The target is the serine-protein kinase RsbW.

Target sequence: MKDEIIVPAIFENLSVIAEFLQEKIKQEHLASRKAWELLLVTDEICSHIIQFRKYDKTIDKLKIIWKAFPDMVEIIIETNGIPFNPLELNSPEDKKEEEEESLGGMGIHLVKKMVDEIKYIRTNNSNILRLKKYRRSVRNKYDK

Starting nanobody, numbered sequentially along the chain: EVQLVESGGGLVQAGGSLRLSCVASGIILKHIRPAWYRQPPGNERDWVATIFHDETYEADSVKGRFTVSRDNAKNTLYLQMNSLEPEDTATYYCWDKYSYIWGQGTLVTVSS

A model of the two together, with the target as the first chain:
Amino acid sequence: MKDEIIVPAIFENLSVIAEFLQEKIKQEHLASRKAWELLLVTDEICSHIIQFRKYDKTIDKLKIIWKAFPDMVEIIIETNGIPFNPLELNSPEDKKEEEEESLGGMGIHLVKKMVDEIKYIRTNNSNILRLKKYRRSVRNKYDK
Amino acid sequence: EVQLVESGGGLVQAGGSLRLSCVASGIILKHIRPAWYRQPPGNERDWVATIFHDETYEADSVKGRFTVSRDNAKNTLYLQMNSLEPEDTATYYCWDKYSYIWGQGTLVTVSS
């Protein structure tokens, strides 16, 4: 079973990403609300990257990587194209458009509320977002 | 052409209730990510509520008082607003995350 998926960056594939993550999350026994929050945040970020294609037509793929650790889970979202931080929805220096003002504050607010850590990295011609969410409740957890 | 049209706004006394509707055309609400926003007079638009995979999430300021729902047969998004307060006075907008399309809004005025 693969811990990553690569799909074309189109809205029709958001459901494919969700199915992939649901399968991975199922193996981790996360609370249903935490699972839903991860799906929503991933949908928010991936849809934003797809929408950014109107500014950079070279974006063509989304790579989603799943990682599980004893105390947390991590989703990595990777895309090609020019440098683009999906978390900078309202950058003061670059922002002029009413569309970005309408979306930026609200989108990033949801992300920050629903994940515990988020970091953007630009390397090797890729835009990489790392999302982390800590486990809250473990019934038979071993101390390792 | 994708279009979102809100209705149901009006003047209501504090403590009252109101139900807003957003009828979509050119797009199927079940297959997108719709949300309600509101813009109080002289302020920025604030997110109110979202429905995604049949679960909902509401802003803390309206939690327990507002309920978002979707009628797939009518391709309509609803916002049921109960226990209204003067601070809920705003123009309410229906919005789709995927297309960035806004409705034109419906004004809700809550009087003391």

All structures and binding changes here are computed predictions for each variant, not measurements.

## Trial 1

If we introduce F to V at position 52, K to Y at 97 and Y to T at 98, should we expect the binder to improve?

No, expect a large decline. In the starting design, F52 in CDR2 lies against target W36, L39, L40 and D43. In CDR3, K97 forms a salt bridge with target E44, while Y98 covers target F11 and L14 and hydrogen-bonds to D43. Losing two rings and a charge plausibly costs too much, though the variant has no reliable pose to inspect. The starting nanobody remains the working design.

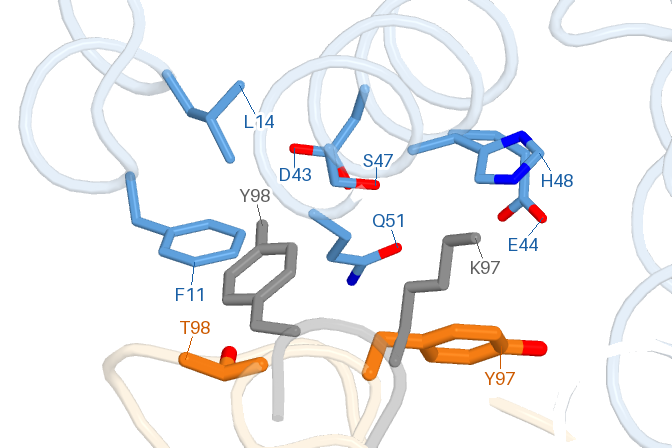
K to Y at 97 and Y to T at 98, overlaid on the earlier pose near target F11, D43 and E44, with old side chains gray, new ones orange and target residues blue. Throughout, dashed lines are the polar contacts of just the one model drawn; only those that persist from model to model count as bonds in the text.

## Trial 2

Could you let me know whether F to W at position 52, T to N at 56 and S to G at 99 are likely to hurt the interaction?

Yes, they likely hurt it badly, and are dropped. Binder T56 makes a backbone hydrogen bond with target R33, while S99 has no lasting contact. The larger ring at 52 may crowd the target's helix, but the model cannot place this variant confidently.

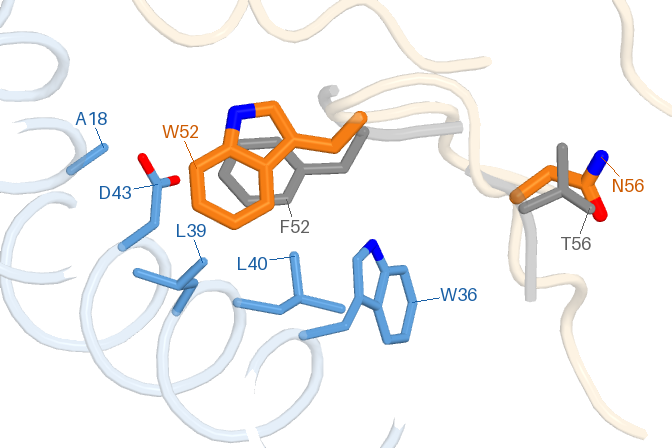
F to W at 52 and T to N at 56, with target W36, L39 and L40.

## Trial 3

What do Y to L at position 57, K to L at 97 and Y to V at 98 do to affinity?

They reduce predicted affinity, so the working design stays. In CDR2, L57 keeps Y57's contacts with target W36 and M114 but loses L110 and the hydrogen bond to K113. Binder L97 cannot pair with target E44, and V98 reaches only target F11. Purely hydrocarbon side chains seem to leave these polar partners unserved.

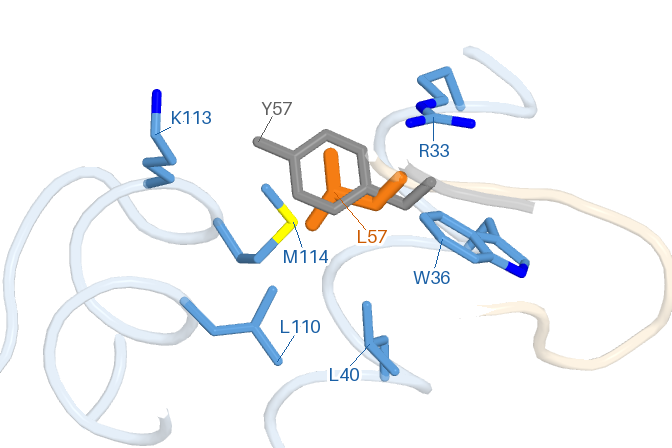
Y to L at 57, with target W36, K113 and M114.

## Trial 4

Do F to L at position 52, E to M at 55 and Y to N at 100 make a better or a worse binder?

A much worse one, by prediction, and it is set aside. The pose shifts, and L52 keeps target L39 and D43 but loses W36 and L40. In CDR2, M55 gives up E55's salt bridge to target R33. In CDR3, N100 loses Y100's hydrogen bond to target Q51. Both loops appear to loosen their hold.

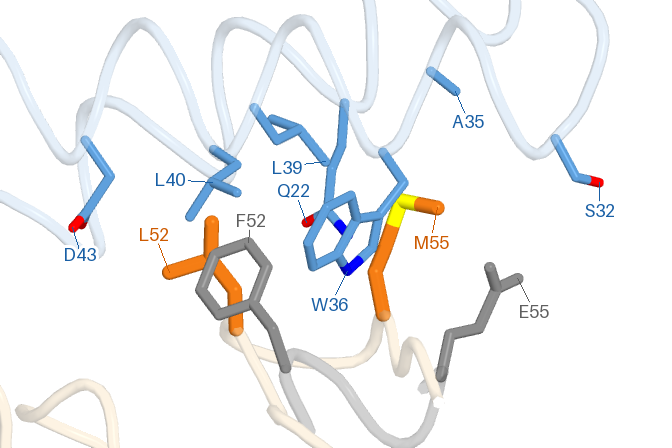
F to L at 52 and E to M at 55, with target W36, L39 and D43.

## Trial 5

Are F to L at position 52, K to R at 97 and Y to N at 100 deleterious to binding?

Yes, they are predicted to be strongly deleterious and are not kept. Arginine preserves the charge facing target E44, but its broad tip may fit differently. With no dependable pose, the mutations cannot be told apart.

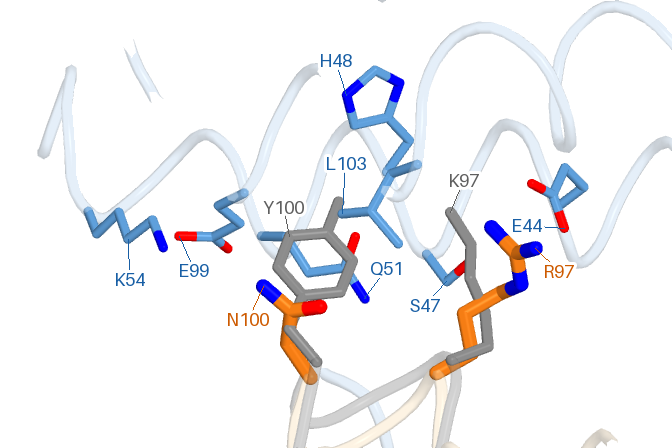
K to R at 97 and Y to N at 100, overlaid on the earlier pose near target E44 and Q51.

## Trial 6

How do F to R at position 52, Y to R at 57, Y to T at 98 and Y to V at 100 affect the bound state?

The modelled bound state is greatly destabilised, and the working design stands. Four aromatic rings go at once, and the new arginines replace residues that lay against hydrophobic target W36, L40 and M114. That mismatch is only a guess, since no convincing pose emerges.

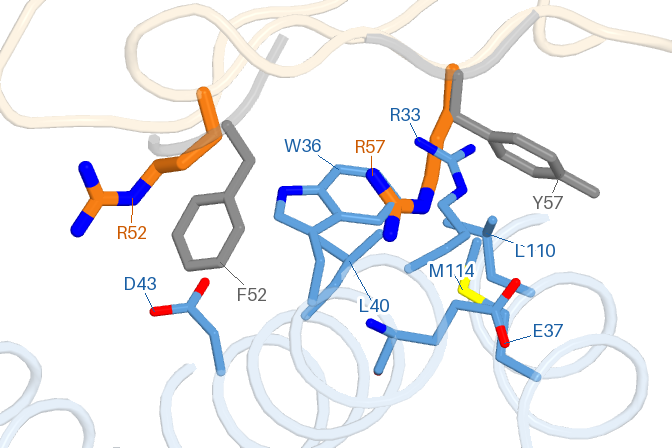
Y to R at 57 and F to R at 52, overlaid on the earlier pose near target W36, L40 and M114.

## Trial 7

Should we expect improvement from E to Y at position 55, S to D at 99 and Y to W at 100?

No, expect a steep decline, so none is adopted. Tyrosine cannot reproduce E55's salt bridge with target R33, and D99 adds negative charge to a loop facing an acidic surface. The variant's placement is too uncertain to confirm either explanation.

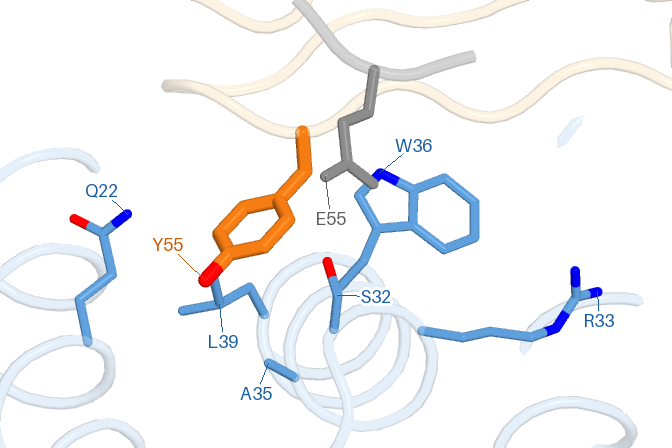
E to Y at 55, with target R33 and W36.

## Trial 8

Are E to Q at position 55, Y to R at 57 and K to R at 97 likely to hurt the interaction?

Yes, likely a great deal, and they are discarded. CDR2 loses an acid and gains a base near target R33 and K113, which could cause repulsion. No trustworthy pose is available to check this.

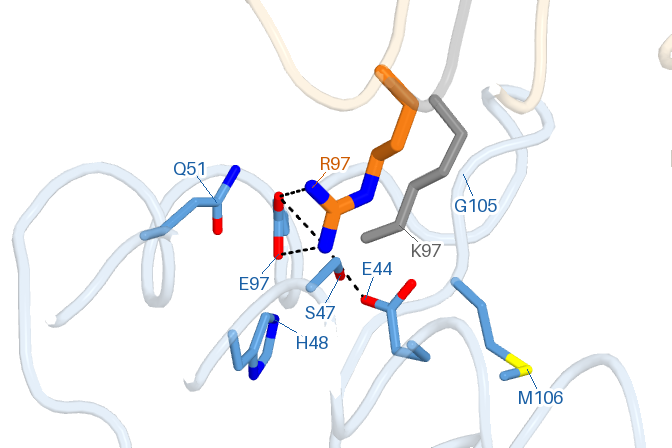
K to R at 97, with target E44, S47 and Q51.

## Trial 9

What do R to Y at position 33, T to Y at 56 and Y to L at 100 do to affinity?

They sharply reduce predicted affinity and go no further. The binder's own R33, in CDR1, forms salt bridges with target D43 and E44, which tyrosine cannot do. That is a plausible cause, though it is not isolated and the pose is unresolved.

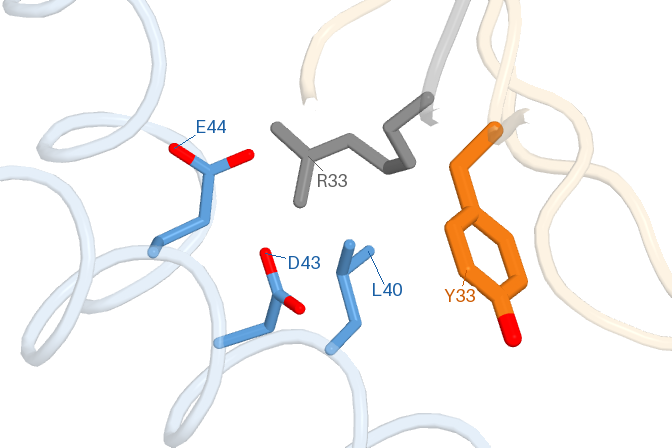
R to Y at binder position 33, with target L40, D43 and E44.

## Trial 10

Do F to L at position 52, H to I at 53, S to Y at 99 and Y to R at 100 give a better or a worse binder?

A better predicted binder, which becomes the working design. R100 keeps the hydrogen bond to target Q51 and adds salt bridges to target D94 and E97. Y99 gains contact with target F11, and I53 in CDR2 settles against target A18 and E19, where histidine made only glancing contact. These gains seem to outweigh L52's loss of target W36 and L40, and CDR2's lost bonds to target R33.

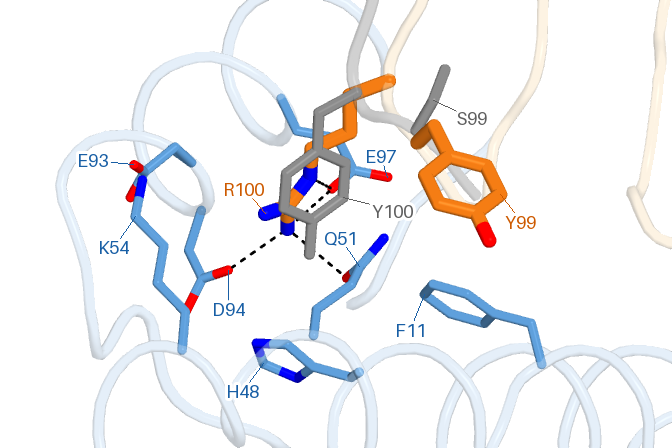
Y to R at 100 and S to Y at 99, with target F11, Q51, D94 and E97.

## Trial 11

Are H to K at position 31, I to K at 32 and L to F at 52 deleterious?

Yes, the prediction is worse, so the working design is unchanged. F52 regains target W36 and L40, but the pose shifts. In CDR1, H31's contact with target E12 disappears, and the two lysines only graze the target around S15. Binder E55 also loses a hydrogen bond to target Q22.

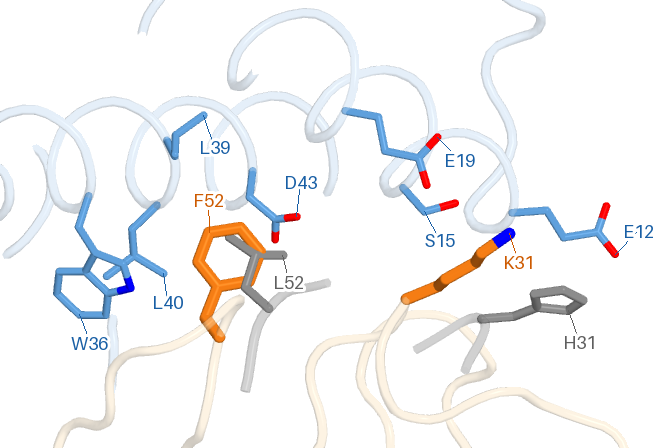
L to F at 52 and H to K at 31, with target S15, E19, W36 and L40.

## Trial 12

How would you characterise the impact of I to F at position 53, Y to D at 57 and K to R at 97 on the bound state?

It is predicted to be heavily destabilised, and the mutations are dropped. F53 loses isoleucine's close fit against target A18 and E19. R97 keeps salt bridges to target E44 and E97 but lies less snugly against them. D57 gains a salt bridge to target R33, apparently without making up for the poorer packing.

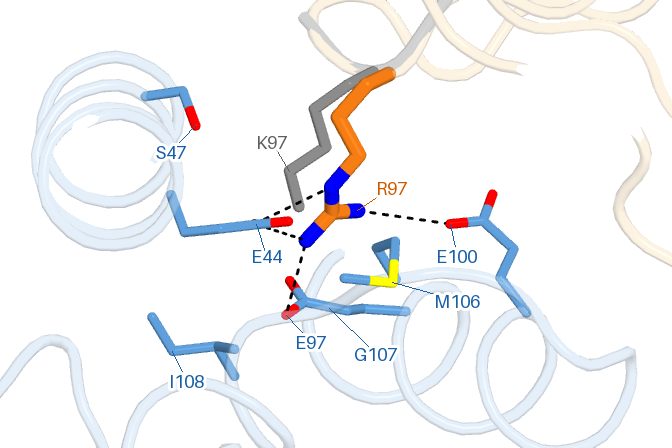
K to R at 97, with target E44 and E97.

## Trial 13

If we introduce L to F at position 52, E to Q at 55 and Y to P at 57, should we expect improvement?

Yes, improvement is expected, and this becomes the working design. F52 recovers target L40 and W36, including a backbone hydrogen bond to the latter. Q55 trades a hydrogen bond with target Q22 for contact with W36, which P57 also touches. Binder K97 adds a salt bridge to target E101. Since F52 also returned in trial 11, its value may depend on the accompanying mutations.

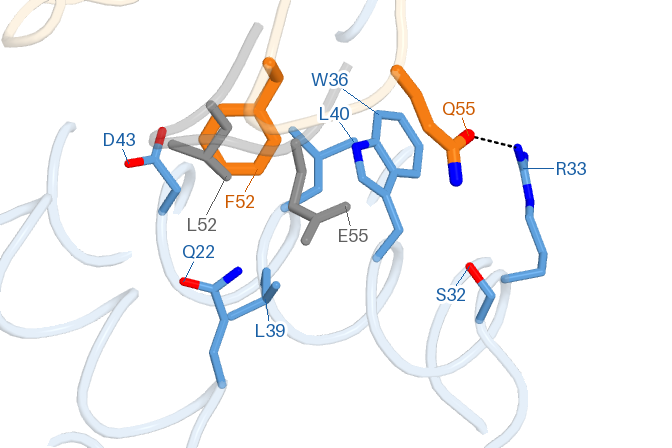
L to F at 52 and E to Q at 55, with target W36, L39 and L40.

## Trial 14

Are F to L at position 52, Q to M at 55 and K to R at 97 likely to hurt the interaction?

Yes, they likely hurt it severely and are not carried forward. The pose moves and L52 loses target W36, although M55 still touches it. R97 keeps the salt bridge to target E44 but loses those to E97 and E101, suggesting that lysine suits this acidic cluster better.

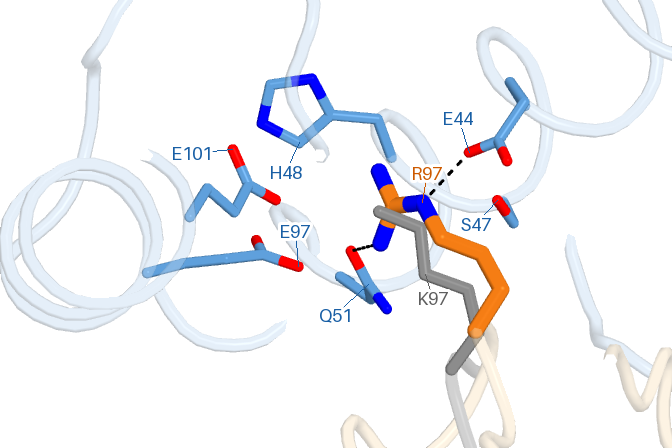
K to R at 97, with target E44, E97 and E101.

## Trial 15

What do Q to S at position 55, P to Y at 57 and R to H at 100 do to affinity?

Predicted affinity falls a long way, so the working design stays. Y57 still touches target W36, but the short S55 does not, and binder F52 loses it too. H100 hydrogen-bonds to target Q51 and E97 but, being shorter and mostly neutral, lacks arginine's salt bridges.

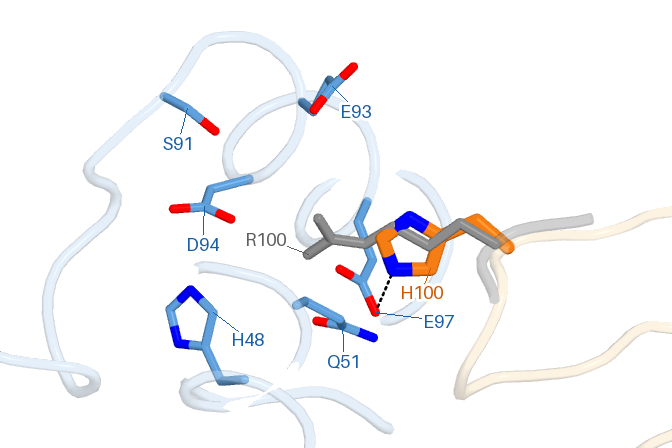
R to H at 100, with target Q51, D94 and E97.

## Trial 16

Do H to K at position 31, I to K at 32 and P to H at 34 make a better or a worse binder?

A better one, by prediction, and it becomes the working design. K31 lies along target S15 and E19 and hydrogen-bonds to Q22, where histidine only brushed the surface. K32, unlike isoleucine, reaches target E12, and framework Y37 gains a hydrogen bond to the backbone of target E100. H34 makes no lasting contact. The same lysines barely engaged in trial 11, so replacing proline may help position CDR1, though CDR2 differs too.

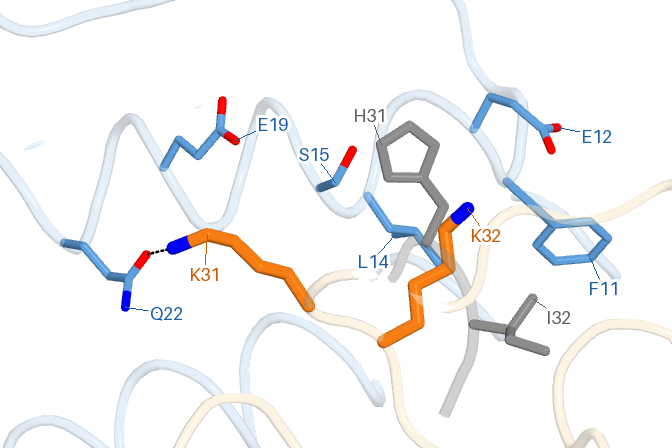
H to K at 31 and I to K at 32 near target E12, E19 and Q22, with the old binder overlaid on the new pose.

## Trial 17

Are I to V at position 28, F to L at 52 and Y to E at 98 deleterious?

Yes, markedly so in the prediction, and they are discarded. Neither residue at 28 in CDR1 holds the target. L52 retains only target L39, and E98 loses tyrosine's contacts with target L14, D43, S47 and Q51, perhaps repelled by nearby acids. The pose shifts and binder K31 loses its contacts.

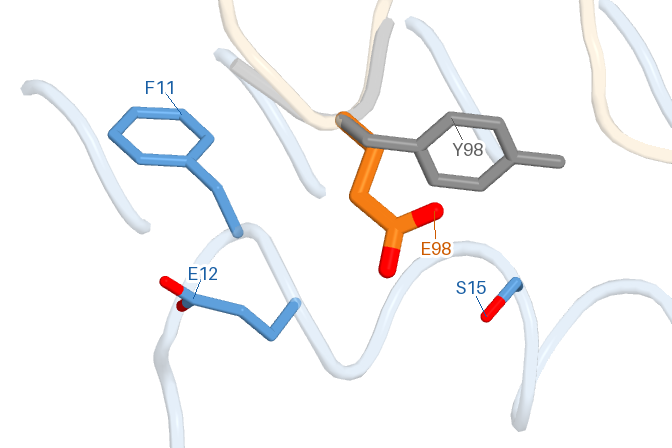
Y to E at 98 near target F11 and E12, with the old binder overlaid on the new pose.

## Trial 18

How do K to F at position 31, Q to L at 55, W to H at 95 and R to I at 100 affect the bound state?

The computed bound state is much less stable, so the working design is kept. F31 and L55 keep their packing but lose hydrogen bonds to target Q22 and R33, respectively. I100 forfeits the salt bridges to target D94 and E97, and H95 in CDR3 loses tryptophan's faint contacts. Hydrophobic bulk seems a poor substitute for these polar links.

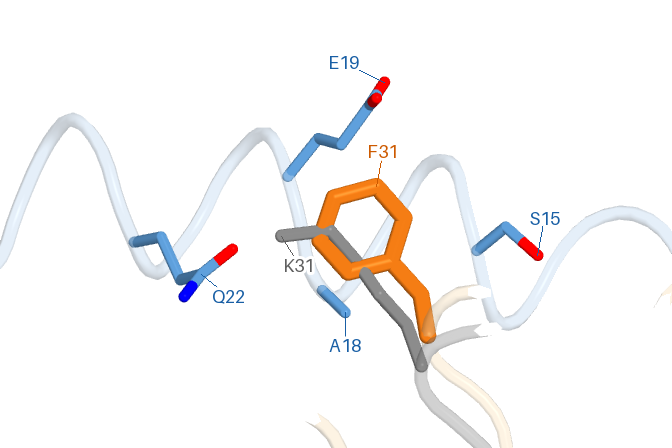
K to F at 31, with target S15, E19 and Q22.

## What the target wants

The best design comes from trial 16 and carries forward trials 10 and 13. It is predicted to bind far better than the start, with a confidently modelled interface.

Final sequence: EVQLVESGGGLVQAGGSLRLSCVASGIILKKKRHAWYRQPPGNERDWVATIFIDQTPEADSVKGRFTVSRDNAKNTLYLQMNSLEPEDTATYYCWDKYYRIWGQGTLVTVSS

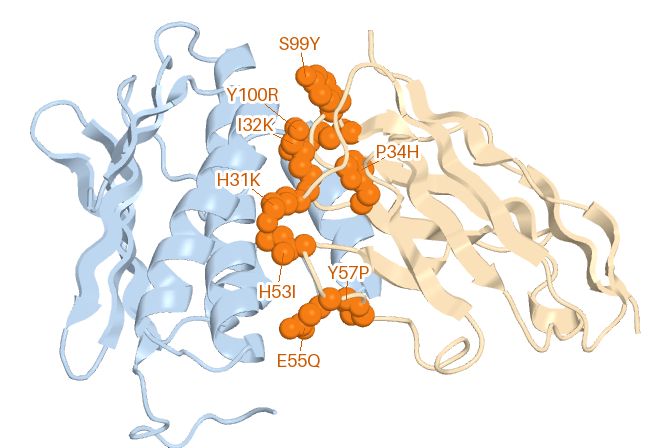
The whole final complex, target pale blue and binder pale orange, with side chains that differ from the start as orange spheres.

Mutations always came in groups, so single-position preferences are inferences. The predictions favor long, positively charged side chains facing the target's acidic helices: binder R33 for D43, E44 and E101, K97 for E44, E97 and E101, and R100 for D94 and E97. Lysines at 31 and 32, alongside H34, suit the target surface from E12 to Q22.

They also favor aromatic rings on the hydrophobic patches: binder F52 against target W36, L39 and L40, and Y98 and Y99 against target F11, with Y98 also bonding to D43. Binder I53 adds contact with target L39, while Q55 and P57 flank target W36.

The predictions argue against replacing Y98, removing the charge at 33, 97 or 100, or putting arginine at 97, as every such variant fares worse. Leucine at 52 appears in only one improved design, alongside several new contacts elsewhere.